# Designing a minibinder against an Arm DNA-binding domain

The target is an Arm DNA-binding domain-containing protein from Pseudomonadota.

Target sequence: MALTARQVETARPKEKDYKLSDERGLYLLVKTTGARYWRLKYRIAGKEKKLALGVYPDVSLAEARIKRVKR

Starting binder: SMIQYLRARVPRDEARAVRRKIKRIIKKFPGATLREIPAGDYVIYEISVEVYESTDDADIEALIDLVEPYQFAAQ

All structures and binding outcomes here come from computer prediction rather than measurement.

Trial 1. The binder takes tryptophan in place of Gln4 (first strand) and tyrosine in place of Gln71 (final loop). The starting design has no reliable placement, so its contacts are unknown. Introducing these aromatics is predicted to lower binding. The placement stays uncertain, offering no explanation.

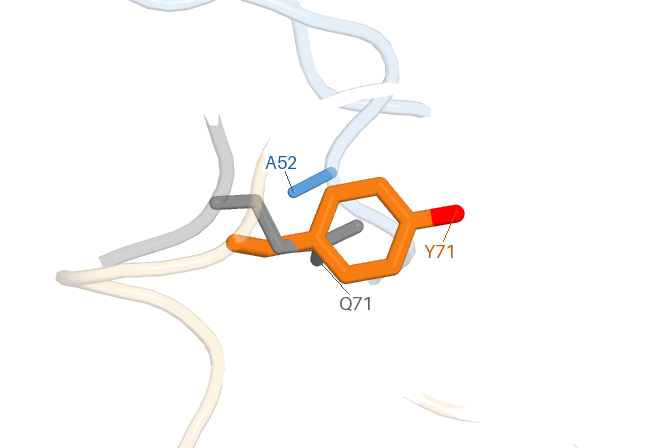
Tyrosine in place of Gln71 near target Ala52, with the old binder laid onto the new pose (old side chain gray, new orange, target blue). Here and below, any dashes link polar atoms that lie close in one sampled model; only those that persist from model to model count as bonds in the text.

Trial 2. The starting design, still without known contacts, takes lysine in place of Met2 (first strand), asparagine in place of Glu53 (loop) and aspartate in place of Glu68 (second helix). The computed verdict is detrimental. Again, no dependable pose shows why.

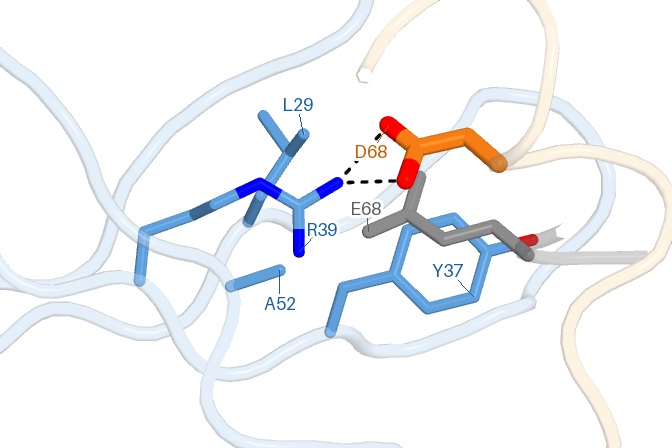
Aspartate in place of Glu68, with target Tyr37 and Arg39.

Trial 3. Next come arginine in place of Glu61 (second helix), glutamate in place of Gln71 and tyrosine in place of neighboring Phe72. Against the starting design, this variant is expected to bind more weakly. Its contacts are equally uncertain.

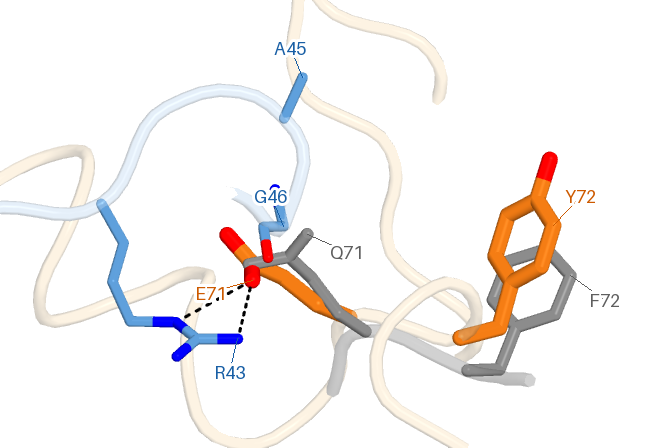
Glutamate at 71 and tyrosine at 72 near target Arg43 and Ala45, with the old binder laid onto the new pose.

Trial 4. The only swap is methionine in place of Gln71. Introducing it raises predicted binding greatly, making this the best design so far. The binder now docks convincingly, with Met71 against target Gly54. Glycine leaves the strand's backbone exposed, and a flexible, nonpolar side chain may cover it well.

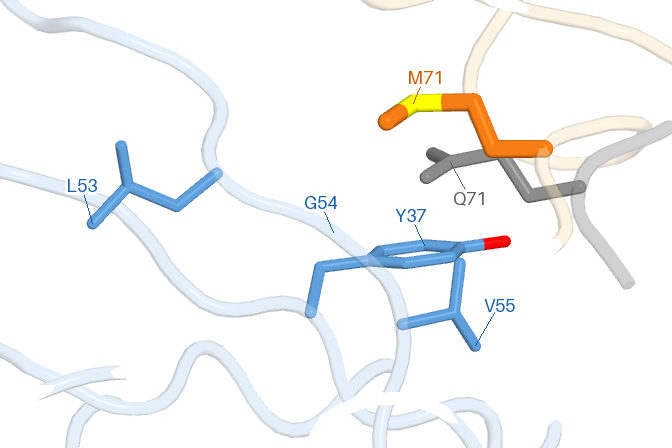
Methionine in place of Gln71, with target Leu53, Gly54 and Val55.

Trial 5. The binder takes isoleucine in place of Met2, which touches target Tyr42, Leu51 and Arg71, and alanine in place of Glu53, which touches target Ala45 and Lys47. The predicted verdict is beneficial, and both swaps are kept. Ile2 holds Tyr42 and Leu51, while Ala53 meets target Ile44 and preserves a backbone hydrogen bond to Lys49. Either may suit this largely nonpolar patch better.

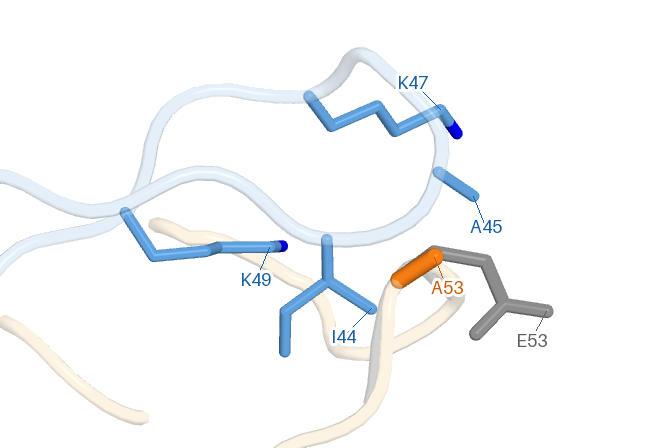
Alanine in place of Glu53, with target Ile44, Lys47 and Lys49.

Trial 6. This variant has leucine in place of Gln4 and aspartate in place of Pro69 (second helix). Gln4 lies against target Leu51 and Ala52, hydrogen-bonding to the latter's backbone, while Pro69 grazes target Tyr37. Against the best design so far, predicted binding is far weaker. The pose becomes unreliable, perhaps because leucine's side chain cannot hydrogen-bond, though the aspartate may also contribute.

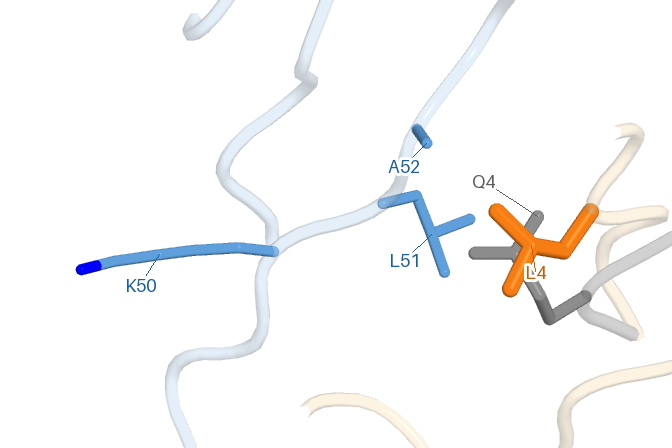
Leucine in place of Gln4, with target Leu51 and Ala52.

Trial 7. The swaps are threonine in place of Ile3 (first strand), methionine in place of Val51 (third strand) and glutamate in place of Pro69. Ile3 brushes target Leu51 and Arg71, and Val51 rests on target Lys49. Introducing them lowers predicted binding sharply. Met51 turns to target Tyr42 and Leu51, and binder Ala73 loses its backbone hydrogen bond to target Asp58. The longer side chain may shift the fit, but no swap is isolated.

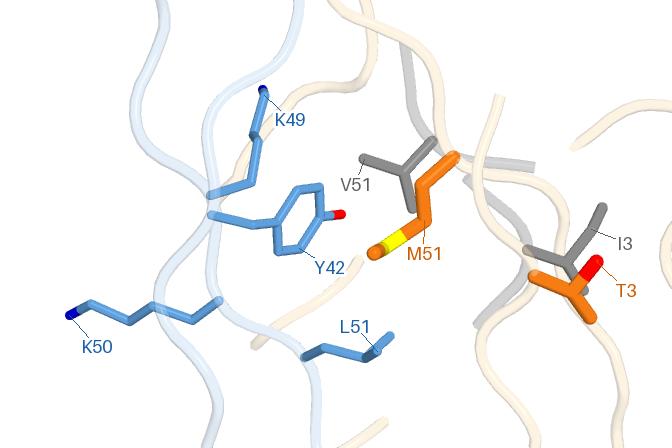
Methionine at 51 and threonine at 3, with target Tyr42, Lys49 and Leu51.

Trial 8. The binder takes leucine in place of Pro69, beside target Tyr37, and asparagine in place of Met71, which now skims target Leu53, Gly54 and Val55. The computed verdict is strongly detrimental. Leu69 finds no lasting partner, Asn71 touches Val55, and salt bridges to target Arg39 and Lys50 vanish. Asparagine may be too short and polar here, although every variant lacking Pro69 has also fared badly.

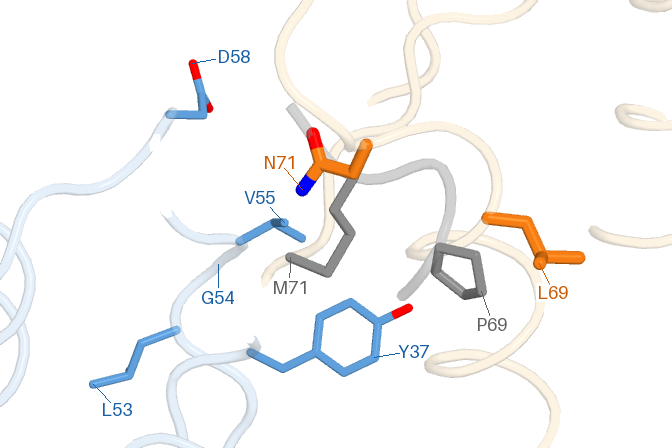
Asparagine at 71 and leucine at 69, with target Tyr37, Gly54 and Val55.

Trial 9. Leucine goes in place of both Thr55, a loop residue whose backbone bonds to target Lys49, and Glu61, which forms a salt bridge with target Lys50. Against the best design so far, much weaker binding is expected. The backbone bond survives, but Leu61 merely leans on Lys50, and binder Asp57 loses its bridge to Lys49. Packing probably cannot replace charge pairing with these lysines.

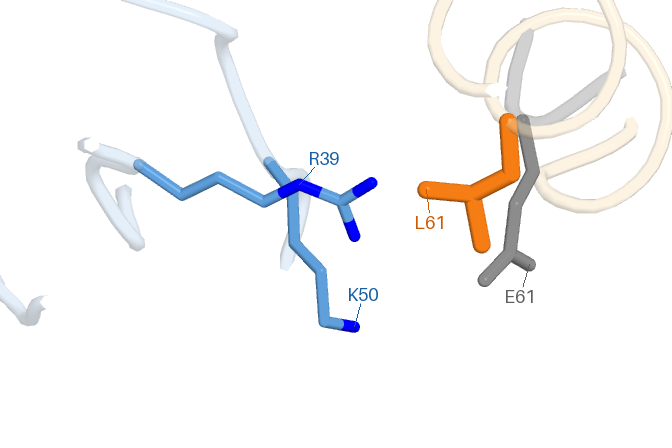
Leucine in place of Glu61, with target Arg39 and Lys50.

Trial 10. The binder takes phenylalanine in place of Tyr52 (loop) and, on the second helix, leucine in place of Ile64 and glutamate in place of Asp65. On the target, Tyr52 brushes Ile44 and Lys49, Ile64 touches Ala52, and Asp65 pairs with Arg39. Introducing these swaps raises predicted binding, and all are carried forward. Phe52 stays marginal, Leu64 adds contact with Arg39, Glu65 reaches target Lys31, and binder Glu61 picks up Arg39. The wider charge network may explain the gain.

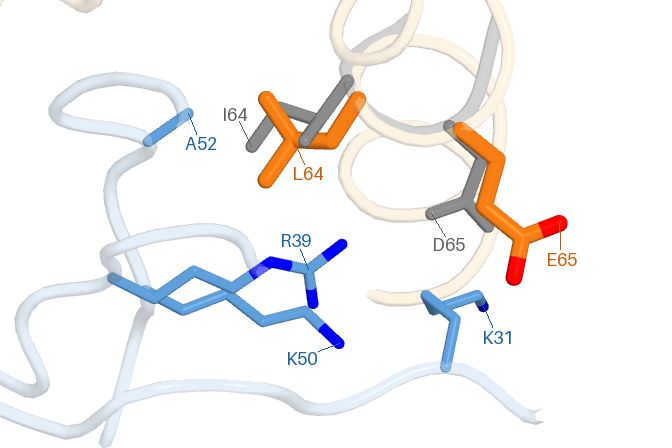
Leucine at 64 and glutamate at 65, with target Lys31, Arg39 and Ala52.

Trial 11. The swaps are isoleucine in place of Val51, against target Lys49, and aspartate in place of Glu61, which bridges target Arg39 and Lys50. The predicted verdict is inconsequential, and neither is kept. Ile51 retains Lys49, while the shorter Asp61 pairs only with Lys50. Binder Leu64 takes over from Ile60 in packing against Lys50, so small changes may cancel.

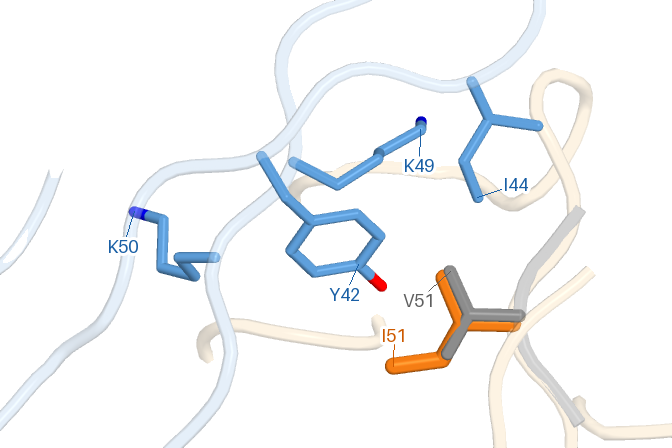
Isoleucine in place of Val51, with target Lys49 and Lys50.

Trial 12. Isoleucine in place of Val51 returns, now with isoleucine in place of Phe72, which grazes target Asp58. Against the best design so far, the variant is predicted to bind more tightly, and both swaps stay. Their own contacts hardly change, but binder Leu64 gains target Lys50 and Met71 settles on target Gly54. The benefit may be indirect and cannot be assigned to either swap.

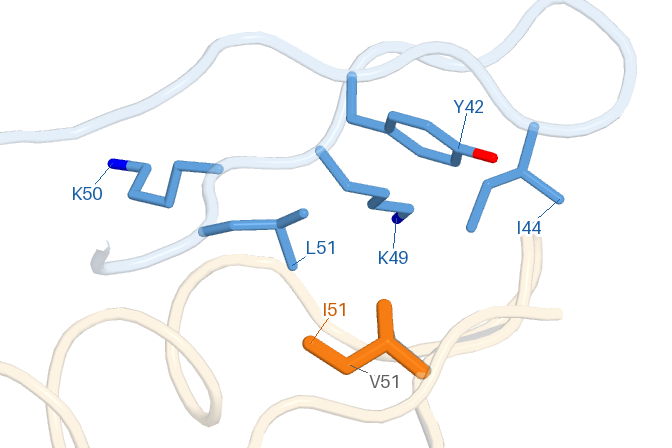
Isoleucine in place of Val51, with target Tyr42, Lys49 and Leu51.

Trial 13. The binder takes phenylalanine in place of Ile2, nestled against target Tyr42, Leu51 and Arg71, and methionine in place of Glu65, the partner of target Lys31. Introducing them greatly lowers predicted binding. No trustworthy pose remains. The ring may crowd its site, the lost charge may matter, or both.

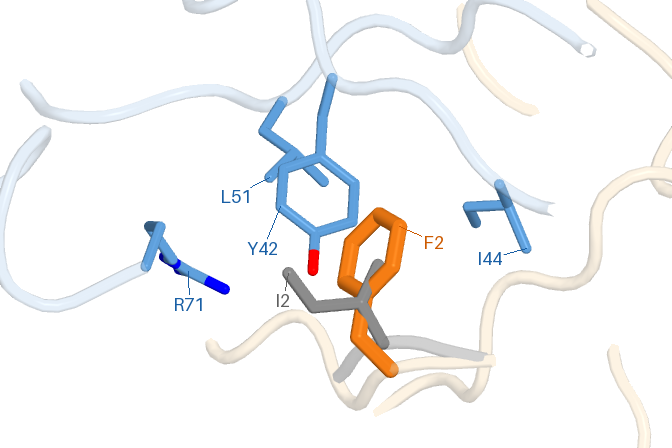
Phenylalanine in place of Ile2 near target Tyr42 and Leu51, with the variant laid onto the earlier pose.

Trial 14. The second helix takes glutamine in place of Ile60, which lies along target Lys49 and Lys50, and isoleucine in place of Glu68, which touches target Tyr37 and pairs with Arg39. The computed verdict is strongly detrimental. Gln60 bonds to the backbone of Lys50, and Ile68 keeps Tyr37, but the bridges from 68 to Arg39 and from 61 to Lys50 disappear. One new hydrogen bond apparently cannot repay the lost packing and charge pairing.

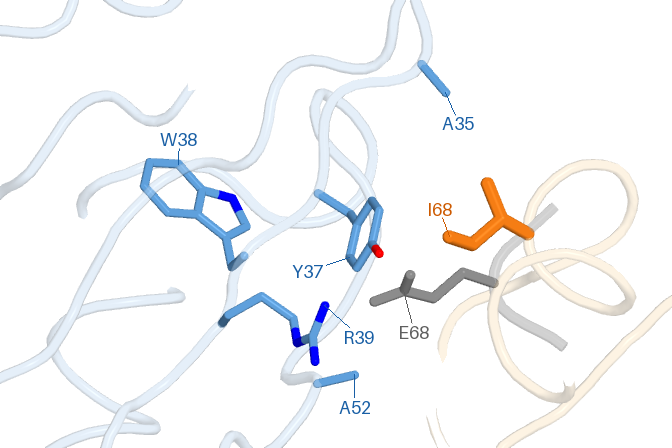
Isoleucine in place of Glu68, with target Tyr37 and Arg39.

Trial 15. This variant has valine in place of Ile3, serine in place of Asp56 (loop) and glutamine in place of Leu64. Ile3 bonds through its backbone to target Arg71, Asp56 has no stable partner, and Leu64 covers target Arg39, Lys50 and Ala52. Against the best design so far, predicted binding is weaker. Val3 loses its bond, and Gln64 bonds to the backbone of Lys50 but packs only against Ala52. Leucine probably better suits the nonpolar stems of arginine and lysine.

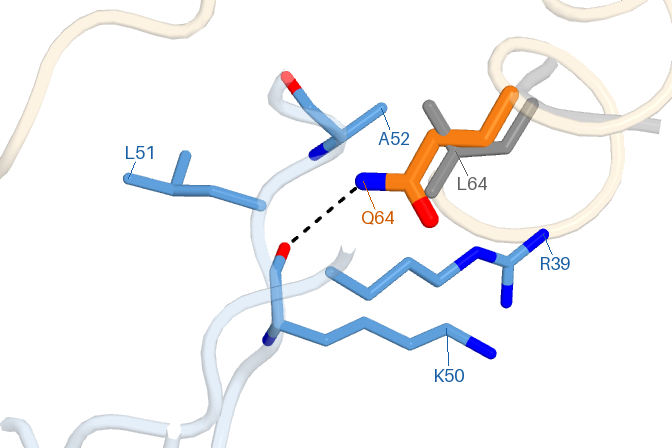
Glutamine in place of Leu64, with target Arg39, Lys50 and Ala52.

Trial 16. Threonine goes in place of Ile3, this time alone. Introducing it leaves predicted binding about the same, and it is not kept. The backbone bond to target Arg71 persists, suggesting that this side chain matters little and that the other swaps drove the loss in trial 7.

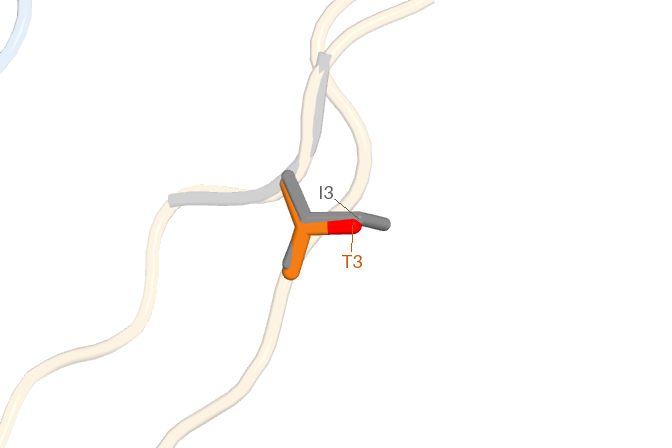
Threonine in place of Ile3, with no target residue close enough to draw.

Trial 17. The binder takes arginine in place of Glu61 and aspartate in place of Glu68, both partners of target Arg39. The predicted verdict is strongly detrimental. The pose is no longer dependable. Arginine likely repels target Arg39 and Lys50, and aspartate may fall short of Arg39.

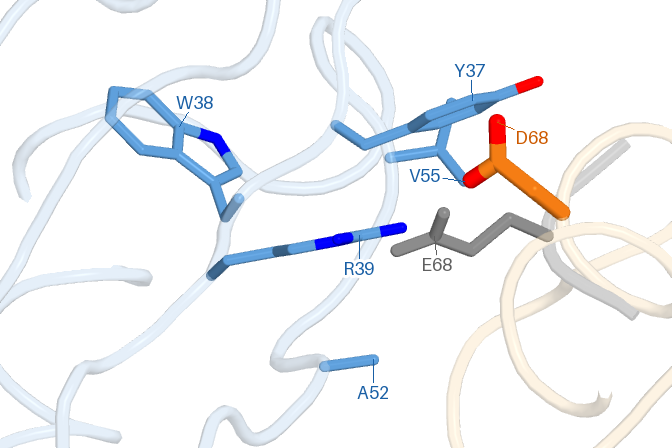
Aspartate in place of Glu68 near target Tyr37 and Arg39, with the variant laid onto the earlier pose.

The best design overall comes from trial 12 and is predicted to bind far better than the start. It carries Ile2, Ile51, Phe52, Ala53, Leu64, Glu65, Met71 and Ile72.

Final binder: SIIQYLRARVPRDEARAVRRKIKRIIKKFPGATLREIPAGDYVIYEISVEIFASTDDADIEALLELVEPYMIAAQ

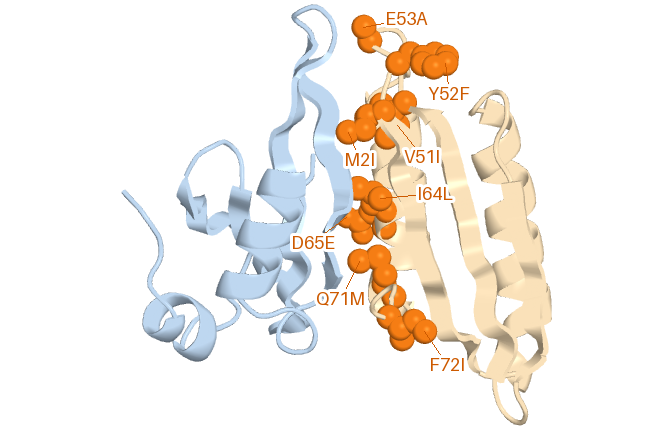
The final complex, with the target pale blue, the binder pale orange and changed side chains as orange spheres.

The predictions favor a binder whose second helix offers acids to the target's basic strands: Asp57 to Lys49, Glu61 to Arg39 and Lys50, Glu65 to Lys31, and Glu68 to Arg39. Between them, nonpolar Ile60 and Leu64 cover the lysine and arginine stems. Methionine at binder position 71, the only swap shown to help on its own, lies across target Ala52, Gly54 and Val55.

Elsewhere, the predictions favor aliphatic side chains at binder positions 2 (against target Tyr42 and Leu51), 51 (against Lys49) and 53 (against Ile44), and a glutamine at 4 to bond with the backbone of target Ala52. Binder positions 3, 53, 55 and 73 contribute backbone hydrogen bonds. Changes to avoid, though seen only in combinations, include removing or reversing the helix's negative charges, placing polar residues at 60, 64 or 71, adding bulk at 2, and replacing Gln4 or Pro69.